# An antibody Fv against a bacterial RRM domain

A protein surface that mixes small hydroxyls and amides with a few nonpolar side chains poses an awkward problem: a binder has to cover the greasy parts without leaving the polar ones stripped of water and unpartnered. That was the problem at this largely helical site on an RRM domain-containing protein from Pseudomonadota. Nobody measured binding here, and both the structures and the effects described came from computational prediction.

Target sequence: MLNRLAKLNSEDEIKQLIHQTLSTFGGVESIHIFQPTSDNPQRIALATMSNMEQASQVSNSLGLRAFGHKSLIIPLLRPDI

Starting Fv: VH: QVQLVQSGAEVKKPGSSVKVSCKASGGSFSDDVISWVRQAPGQGLEWMGWILSYLDLTNYAQKFQGRVIITADESSNTAYMELNSLKSEDTAVYYCAKQLKEKDSSGNWYYNRAFDIWGQGTMVTVSS VL: DIVLTQTPLSLPVSLGDQASISCRSSQSLLDSDGNNYLHWYLQKPGQSPKLLIYKASNRFSGVPDRFSGSGSGTDFTLKISRVEAEDLGVYFCSQGGYGPPFTFGAGTKLELK

Co-folded model of the target and the binder:
Amino acid sequence: MLNRLAKLNSEDEIKQLIHQTLSTFGGVESIHIFQPTSDNPQRIALATMSNMEQASQVSNSLGLRAFGHKSLIIPLLRPDI
Amino acid sequence: QVQLVQSGAEVKKPGSSVKVSCKASGGSFSDDVISWVRQAPGQGLEWMGWILSYLDLTNYAQKFQGRVIITADESSNTAYMELNSLKSEDTAVYYCAKQLKEKDSSGNWYYNRAFDIWGQGTMVTVSS
Amino acid sequence: DIVLTQTPLSLPVSLGDQASISCRSSQSLLDSDGNNYLHWYLQKPGQSPKLLIYKASNRFSGVPDRFSGSGSGTDFTLKISRVEAEDLGVYFCSQGGYGPPFTFGAGTKLELK
């Protein structure tokens, strides 16, 4: 997933790939993209699943870091890389 | 439109392996989810696992974990299911099936986890 | 795993009858998006399953309007308003409410009296 995300230029395309991929595990409630800042240079997407069990399966299957009960942190490349 | 065409029937001995192919024709399945489902004679349907072809991402039912390998070859539009250490209870028709993709209320594509296109099935018989 | 219980297991009918098939889930299939991830298939003799109804109530493309699905949460029903000869076979419900693993009901055989 991360390699394909790195090839995408727009936030709409990034959200679409994440949403479509995660929907194989269960319902996707939201995806928010957080831009890098001077204090936090990593761009991320925060994906929220509809339930905890499927968020856990996504975390284990994709090696993604959990955030809260239903959310996953997806590292993104900077837009100019 | 898209059709899934599976490889032919197989007769296997216990302890051996089988590899069933599933080829998409009339289109591409490069962004599809392909599941494998089996049906023992006179029995119901049993989901074995899926592959998301564009990521080579797989998920297996716990019962088959360690015995099943699902792969895809994007260049040939073909998915494969290999089942190892065969037992007589593995005698079944094996189907490949594609998940239905649709738009949600926000216009986002998602897989609704229904199987809209099925292969014709592959009979695998395991006997000594 | 989510268990789906179909009733009846055998449903003898005459052509033109109404038919009703029940599927009960061990857990709710209603997602936070308001959809019930319960699907219905028909398997005719010697054929692979074919999708009839997805997400409880949506008819798949090409499925006649005599087929209808209803229900929410744990209780679901497939109805056929007037059974035709081409409707005979085994009906399965399936669930994808929690994602994998996907599970199926044991089937209901719709057959002539």

Numbering is sequential along each chain. Antibody residues are marked heavy or light, and unmarked residues belong to the target.

## The heavy-chain loops and the light-chain rim

In the starting model, heavy CDR-H2 covered a mostly nonpolar patch including Leu17, Thr21 and Phe25, CDR-H3 followed the helix from Gln16 to Thr24, and the light chain reached Glu29, Ser50, Asn51 and Gln57. Each mutant was compared with the parent sequence, meaning the best design up to that point.

Next to the parent sequence, the heavy Y54A mutant was predicted to bind worse. This CDR-H2 tyrosine had lain against Arg4 and Leu17, hydrogen bonding to Thr21 and, through its backbone, to Arg4. The mutant could not be placed reliably, but alanine has neither the ring nor the hydroxyl for that job.

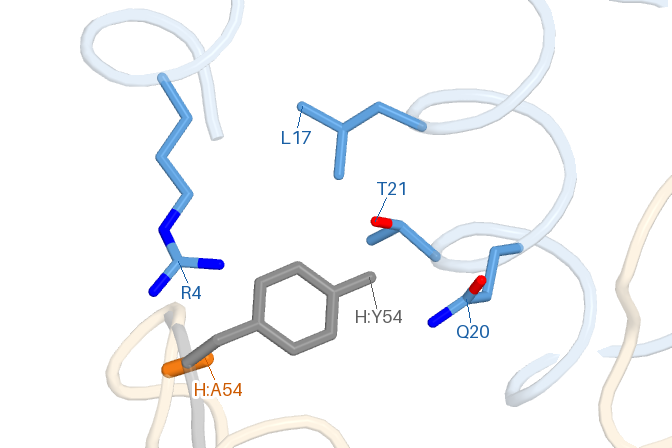
Heavy Y54A near Arg4, Leu17, Gln20 and Thr21, with the old side chain gray, the new one orange and target residues blue, as in all close-ups. Only one of the repeated predictions is pictured each time, with dashes for its possible hydrogen bonds; some don't hold up in repeat predictions, and the text doesn't count them.

As a result of heavy D104Y with light Y98N, predicted affinity fell. Heavy Asp104 had hydrogen bonded to His19, and light Tyr98 had rested against Asn51. With no dependable model of the complex, neither substitution could be singled out.

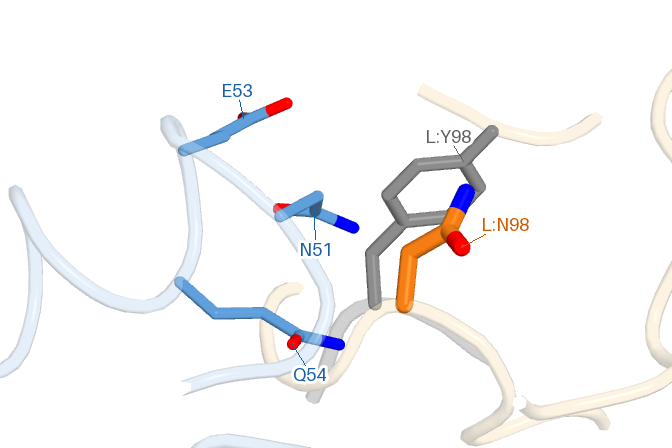
Light Y98N beside Asn51, Glu53 and Gln54.

Within CDR-H3, heavy Y110F/Y111S left predicted affinity about the same. Heavy Phe110 settled against His19, which the tyrosine had only grazed. Heavy Ser111 gave up the contact with Gln20 but kept Thr24 and the backbone hydrogen bond to Ser23, suggesting that the main chain did much of the work there.

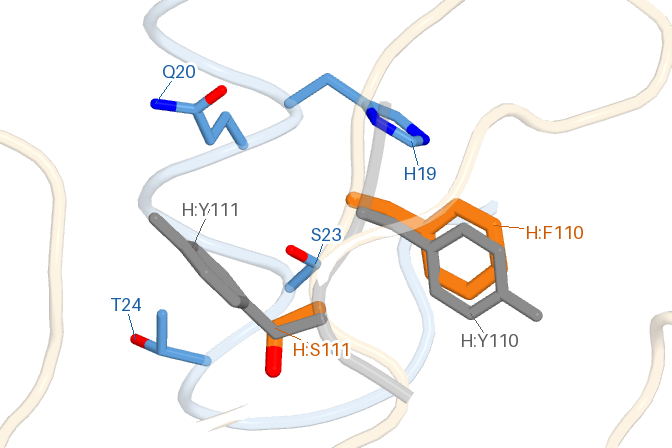
Heavy Y110F/Y111S with His19, Gln20, Ser23 and Thr24.

Following heavy K101R/N108T, the target was predicted to be bound better. Heavy Lys101 had merely touched Gln20, whereas the arginine, with its several donor groups, also hydrogen bonded to it. Heavy Thr108 kept the asparagine's contact with His19 and added Gln16. Either could have helped, and the gain came despite losing the bond from heavy Asp104 to His19. This mutant became the parent sequence.

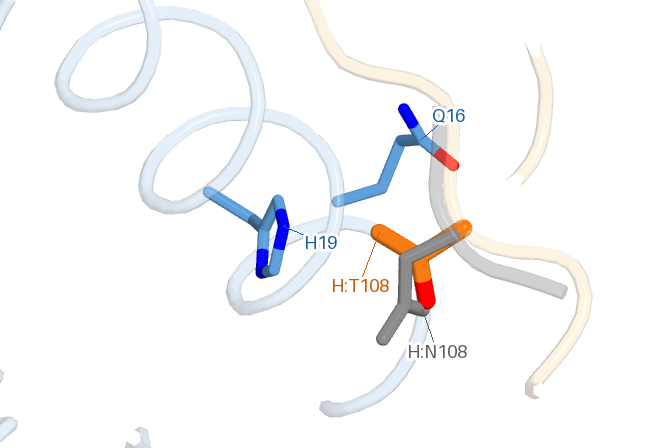
Heavy N108T beside Gln16 and His19.

Against that new parent, heavy Y54G was a weaker binder in the prediction. Glycine only brushed Arg4 and lost Leu17 and Thr21, while heavy Leu57 came away from Phe25. Heavy Leu55 made contact with Thr21, but apparently could not stand in for the tyrosine.

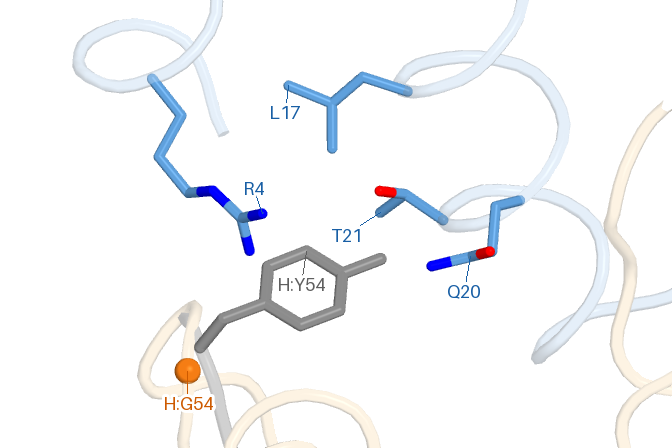
Heavy Y54G with Arg4, Leu17, Gln20 and Thr21.

With light D31Y, a large amount of predicted affinity was lost. The CDR-L1 aspartate had hydrogen bonded to Ser50, and the mutant yielded no trustworthy arrangement. A compact carboxylate suits a serine hydroxyl, so losing it, adding a bulky ring, or both may have been responsible.

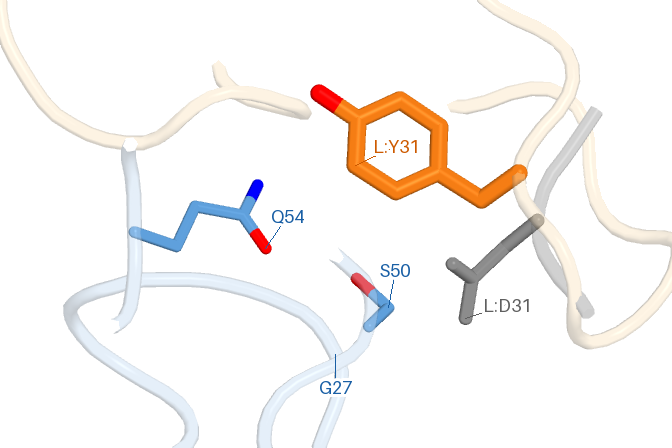
Light D31Y near Gly27, Ser50 and Gln54.

The heavy R101Y/W109F change did not appreciably alter computed affinity. Heavy Tyr101 both touched and hydrogen bonded to Gln20, as the arginine had. Heavy Phe109 retained the tryptophan's backbone bond to Gln16, though not its packing there. Reaching Gln20 with a polar tip seemed to matter more than carrying a charge.

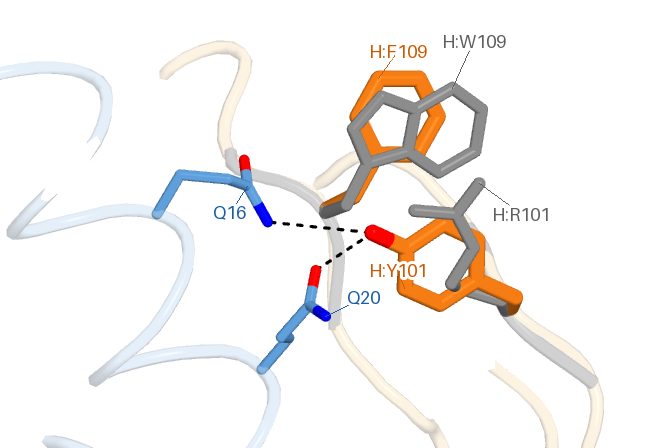
Heavy R101Y/W109F with Gln16 and Gln20.

After heavy Y54L with light D31N, the target was expected to be held less well. Leucine lacks a hydroxyl for Thr21, and asparagine removes the charge facing Ser50. Both were plausible costs, but the model was too uncertain to separate them.

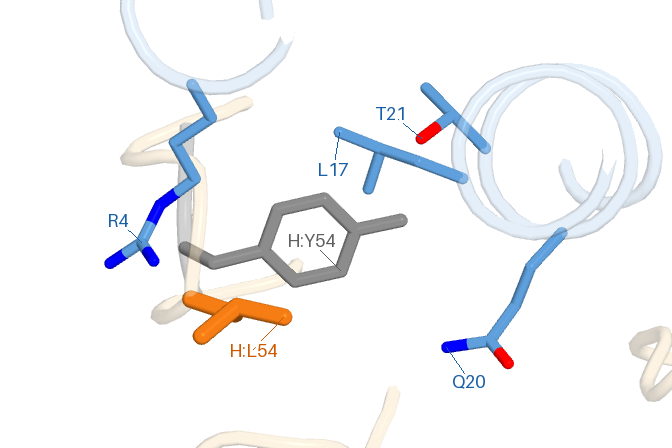
Heavy Y54L with Arg4, Leu17, Gln20 and Thr21.

## Where CDR-H3 and CDR-L3 meet the target

Compared with the parent sequence, heavy Y110H with light G99H was predicted to bind far worse. Heavy Tyr110 had lain against Ser23, and light Gly99 had skimmed Phe25, Gly26 and Gln54. Histidine may have crowded the space beside the glycine, although no reliable structure showed this.

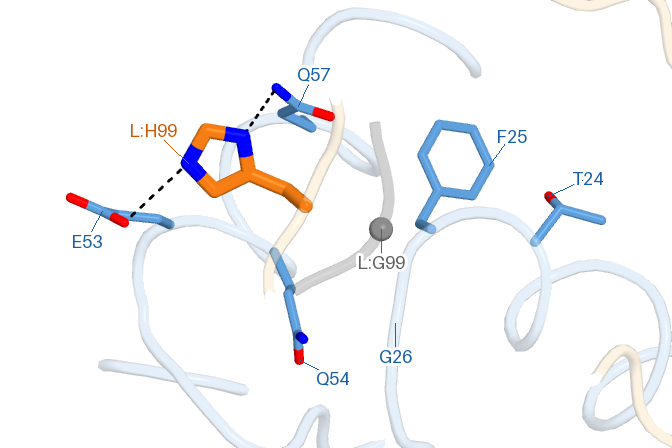
Light G99H among Thr24, Phe25, Gly26, Glu53, Gln54 and Gln57.

With heavy G107K/Y110S, predicted affinity was neither gained nor lost. Heavy Lys107 just reached Gln16, where the glycine had made no lasting contact. Heavy Ser110 exchanged packing against Ser23 for a hydrogen bond to His19, so a ring did not appear essential there.

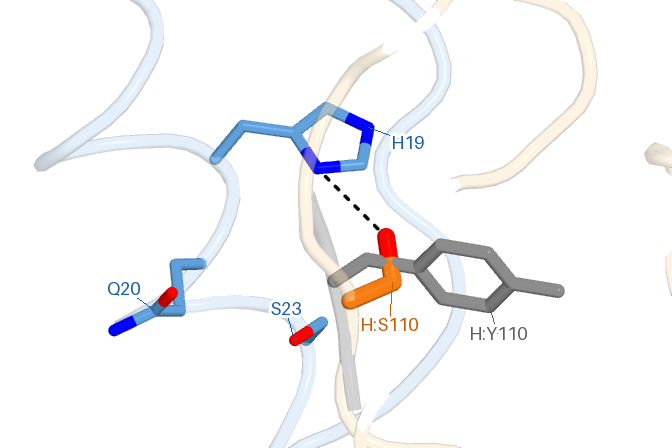
Heavy Y110S near His19, Gln20 and Ser23.

Within CDR-L3, light G97Y increased predicted affinity. The glycine had no steady contact, and the tyrosine itself only grazed Gly26 and Asn51. Its neighbor, light Tyr98, left Asn51 to lie against Glu53 and hydrogen bond to Gln57, while heavy Val33 met Thr24. The benefit was probably indirect, perhaps because replacing a flexible glycine reshaped the loop. The substitution was carried forward.

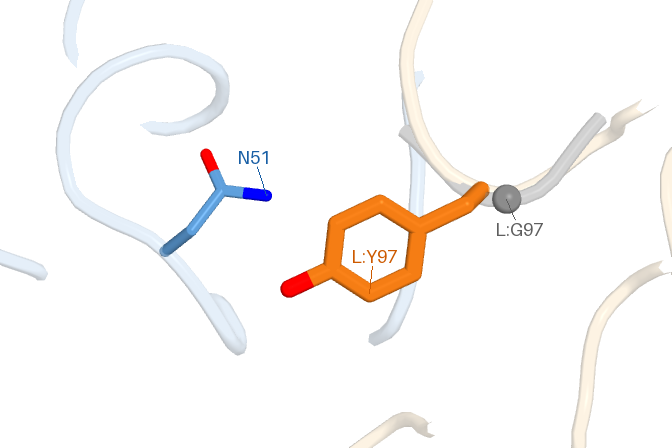
Light G97Y beside Asn51.

Following heavy R101N/W109L, modelled binding was far weaker than for the updated parent. Heavy Asn101 scarcely reached Gln20 and lost the hydrogen bond. Heavy Leu109 left Gln16, its backbone bonding to His19 instead. The contrast with heavy R101Y/W109F suggested a need for length at heavy 101, an aromatic ring at heavy 109, or both.

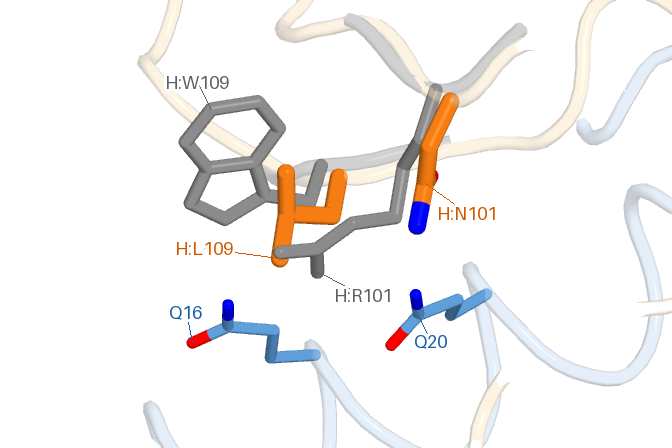
Heavy R101N/W109L with Gln16 and Gln20.

Beside the parent sequence, heavy V33H with light Y98Q was also a much poorer predicted binder. Heavy His33 touched Thr24 as the valine had, while light Gln98 kept Glu53 but lost Gln54 and the hydrogen bond to Gln57. Those losses may have contributed, as may a larger, more polar group beside Thr24.

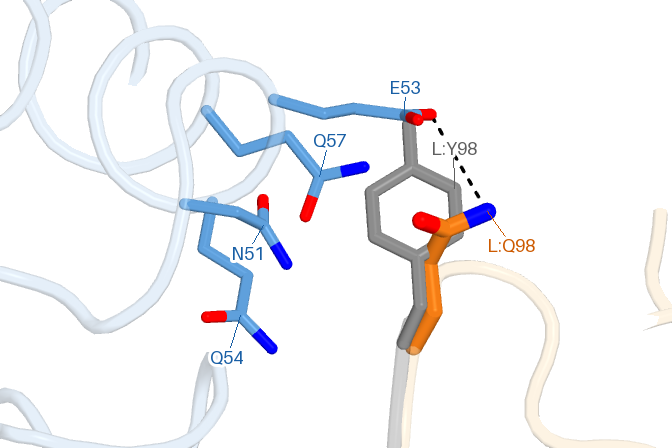
Light Y98Q with Asn51, Glu53, Gln54 and Gln57.

As a result of light D31Q/G99N, computed affinity dropped sharply. Light Gln31 bonded to the Gly27 backbone in place of Ser50. Light Asn99 pressed against Phe25, which the glycine had only skimmed, and light Tyr98 lost its packing with Gln57. New contacts apparently did not compensate for those displaced.

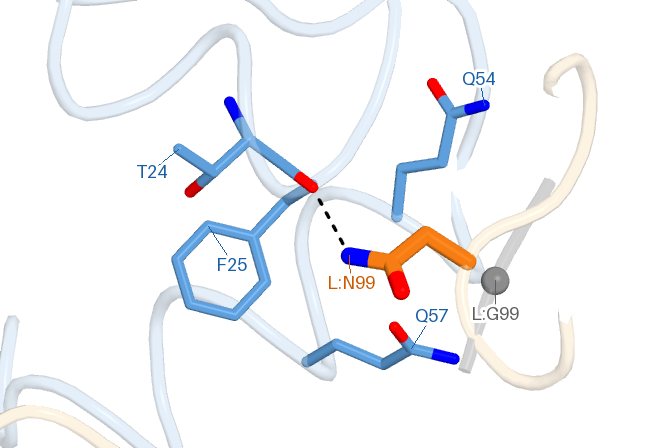
Light G99N near Thr24, Phe25, Gln54 and Gln57.

## Around Phe25 and the adjoining helix

Heavy W50S with light G99S decreased predicted affinity. The CDR-H2 tryptophan had covered Thr24 and Phe25, and serine kept steady contact with neither. Light Ser99 gained hydrogen bonds to the Phe25 backbone, but heavy Tyr54 lost its bond to Thr21 and light Tyr98 its bond to Gln57. Removing the broad indole was a likely cost, though it was not tested alone.

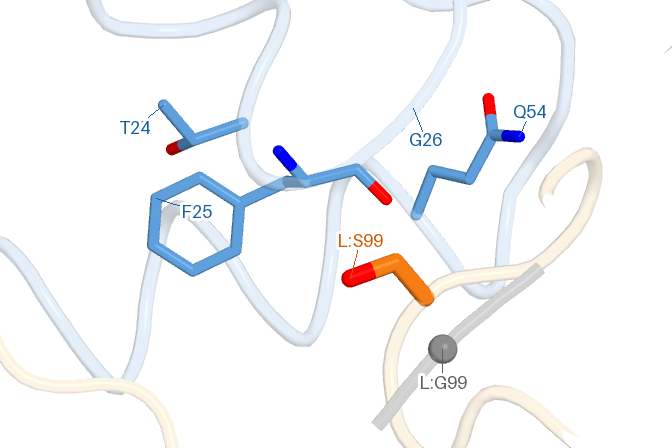
Light G99S with Thr24, Phe25, Gly26 and Gln54.

After heavy Y110R with light P100Q, the target was expected to be bound far less well. Heavy Arg110 kept only a glancing contact with Ser23, and light Gln100 lost the proline's faint touch on Gln57. The whole Fv shifted, giving heavy Asp31 a salt bridge to Arg4 but separating heavy Trp50 from Phe25 and heavy Leu52 from Thr21. That trade of packing for charge pairing seemed a poor one.

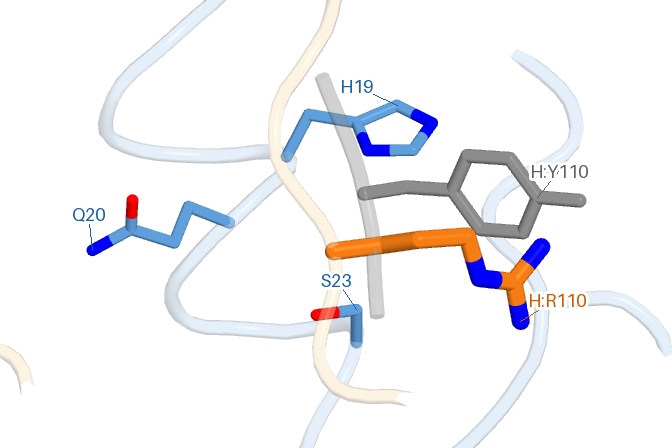
Heavy Y110R beside His19, Gln20 and Ser23.

Relative to the parent sequence, heavy Y54M/Y110W bound far worse in the prediction. Methionine could not supply the hydroxyl for Thr21, and tryptophan added bulk near Ser23. The placement was unreliable, leaving their shares unresolved.

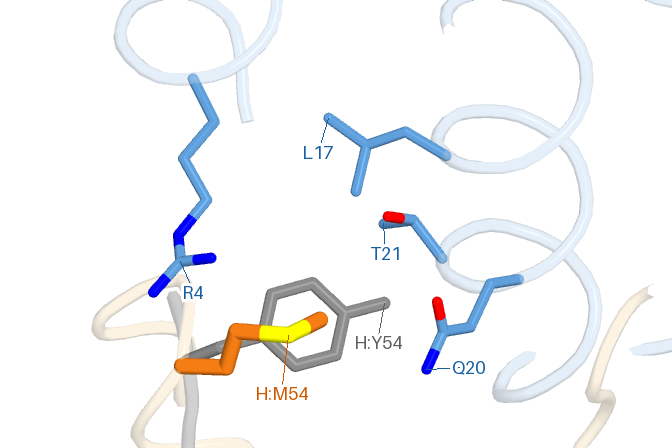
Heavy Y54M with Arg4, Leu17, Gln20 and Thr21.

With light Y98S/P100I, predicted affinity was gained. Light Ser98 surrendered the tyrosine's packing and its bond to Gln57, keeping only faint contacts. Light Ile100, however, lay against Phe25 and bonded to Gln57 through its backbone, while light Gly99 formed a main-chain bond with Phe25. Isoleucine offers a branched nonpolar surface and frees the amide that proline ties up, which may have let the loop settle closer, although neither substitution was tested alone. Both were kept.

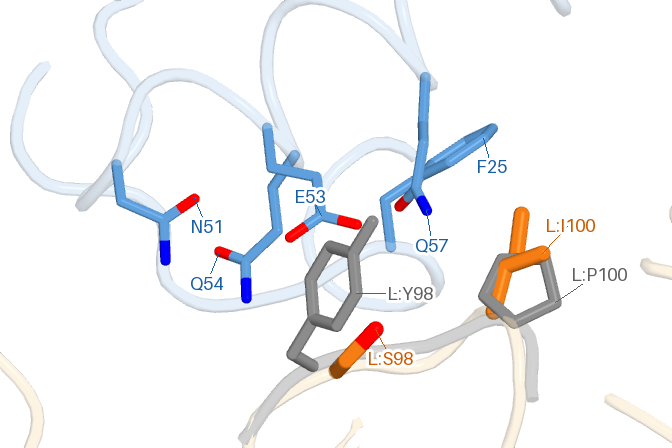
Light Y98S/P100I with Phe25, Asn51, Glu53, Gln54 and Gln57.

## The assembled interface

That mutant was the best design overall, combining heavy K101R/N108T with light G97Y/Y98S/P100I. It was predicted to bind far better than the starting Fv, with a confidently modelled interface.

Final Fv: VH: QVQLVQSGAEVKKPGSSVKVSCKASGGSFSDDVISWVRQAPGQGLEWMGWILSYLDLTNYAQKFQGRVIITADESSNTAYMELNSLKSEDTAVYYCAKQLREKDSSGTWYYNRAFDIWGQGTMVTVSS VL: DIVLTQTPLSLPVSLGDQASISCRSSQSLLDSDGNNYLHWYLQKPGQSPKLLIYKASNRFSGVPDRFSGSGSGTDFTLKISRVEAEDLGVYFCSQGYSGIPFTFGAGTKLELK

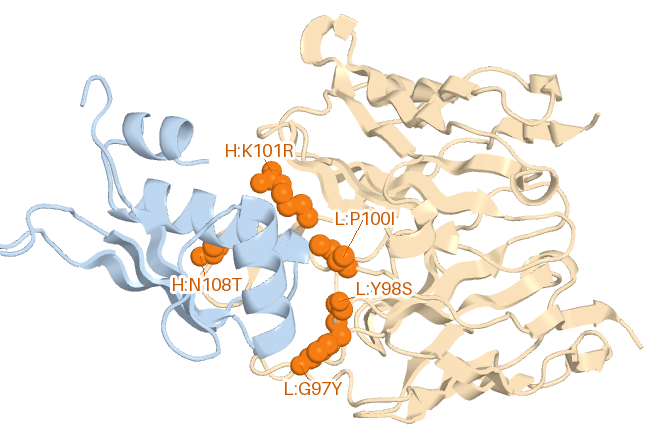
The final complex, with the target pale blue, the binder pale orange and side chains that differ from the start as orange spheres.

The predictions favored nonpolar cover for Thr24 and Phe25, supplied by heavy Trp50, Leu52 and Leu57 and light Ile100. At heavy 54 they favored tyrosine, with a ring for Arg4 and Leu17 and a hydroxyl for Thr21. Along the polar helix, they favored a long hydrogen-bonding side chain at heavy 101 for Gln20, an aromatic at heavy 109, and backbone bonds to Gln16 and Ser23. Heavy 110 and 111 accepted serine in some combinations.

On the light chain, the predictions favored Asp31 facing Ser50, tyrosine over glycine at 97, and a CDR-L3 whose backbone could bond to Phe25, Gln54 and Gln57, with no need for a ring at light 98 once Ile100 was present. The clearest things to avoid were truncating heavy Tyr54 and putting a bulky ring at light 31. Shrinking heavy Trp50 or enlarging light Gly99 also looked unfavorable, though that evidence came only from paired substitutions.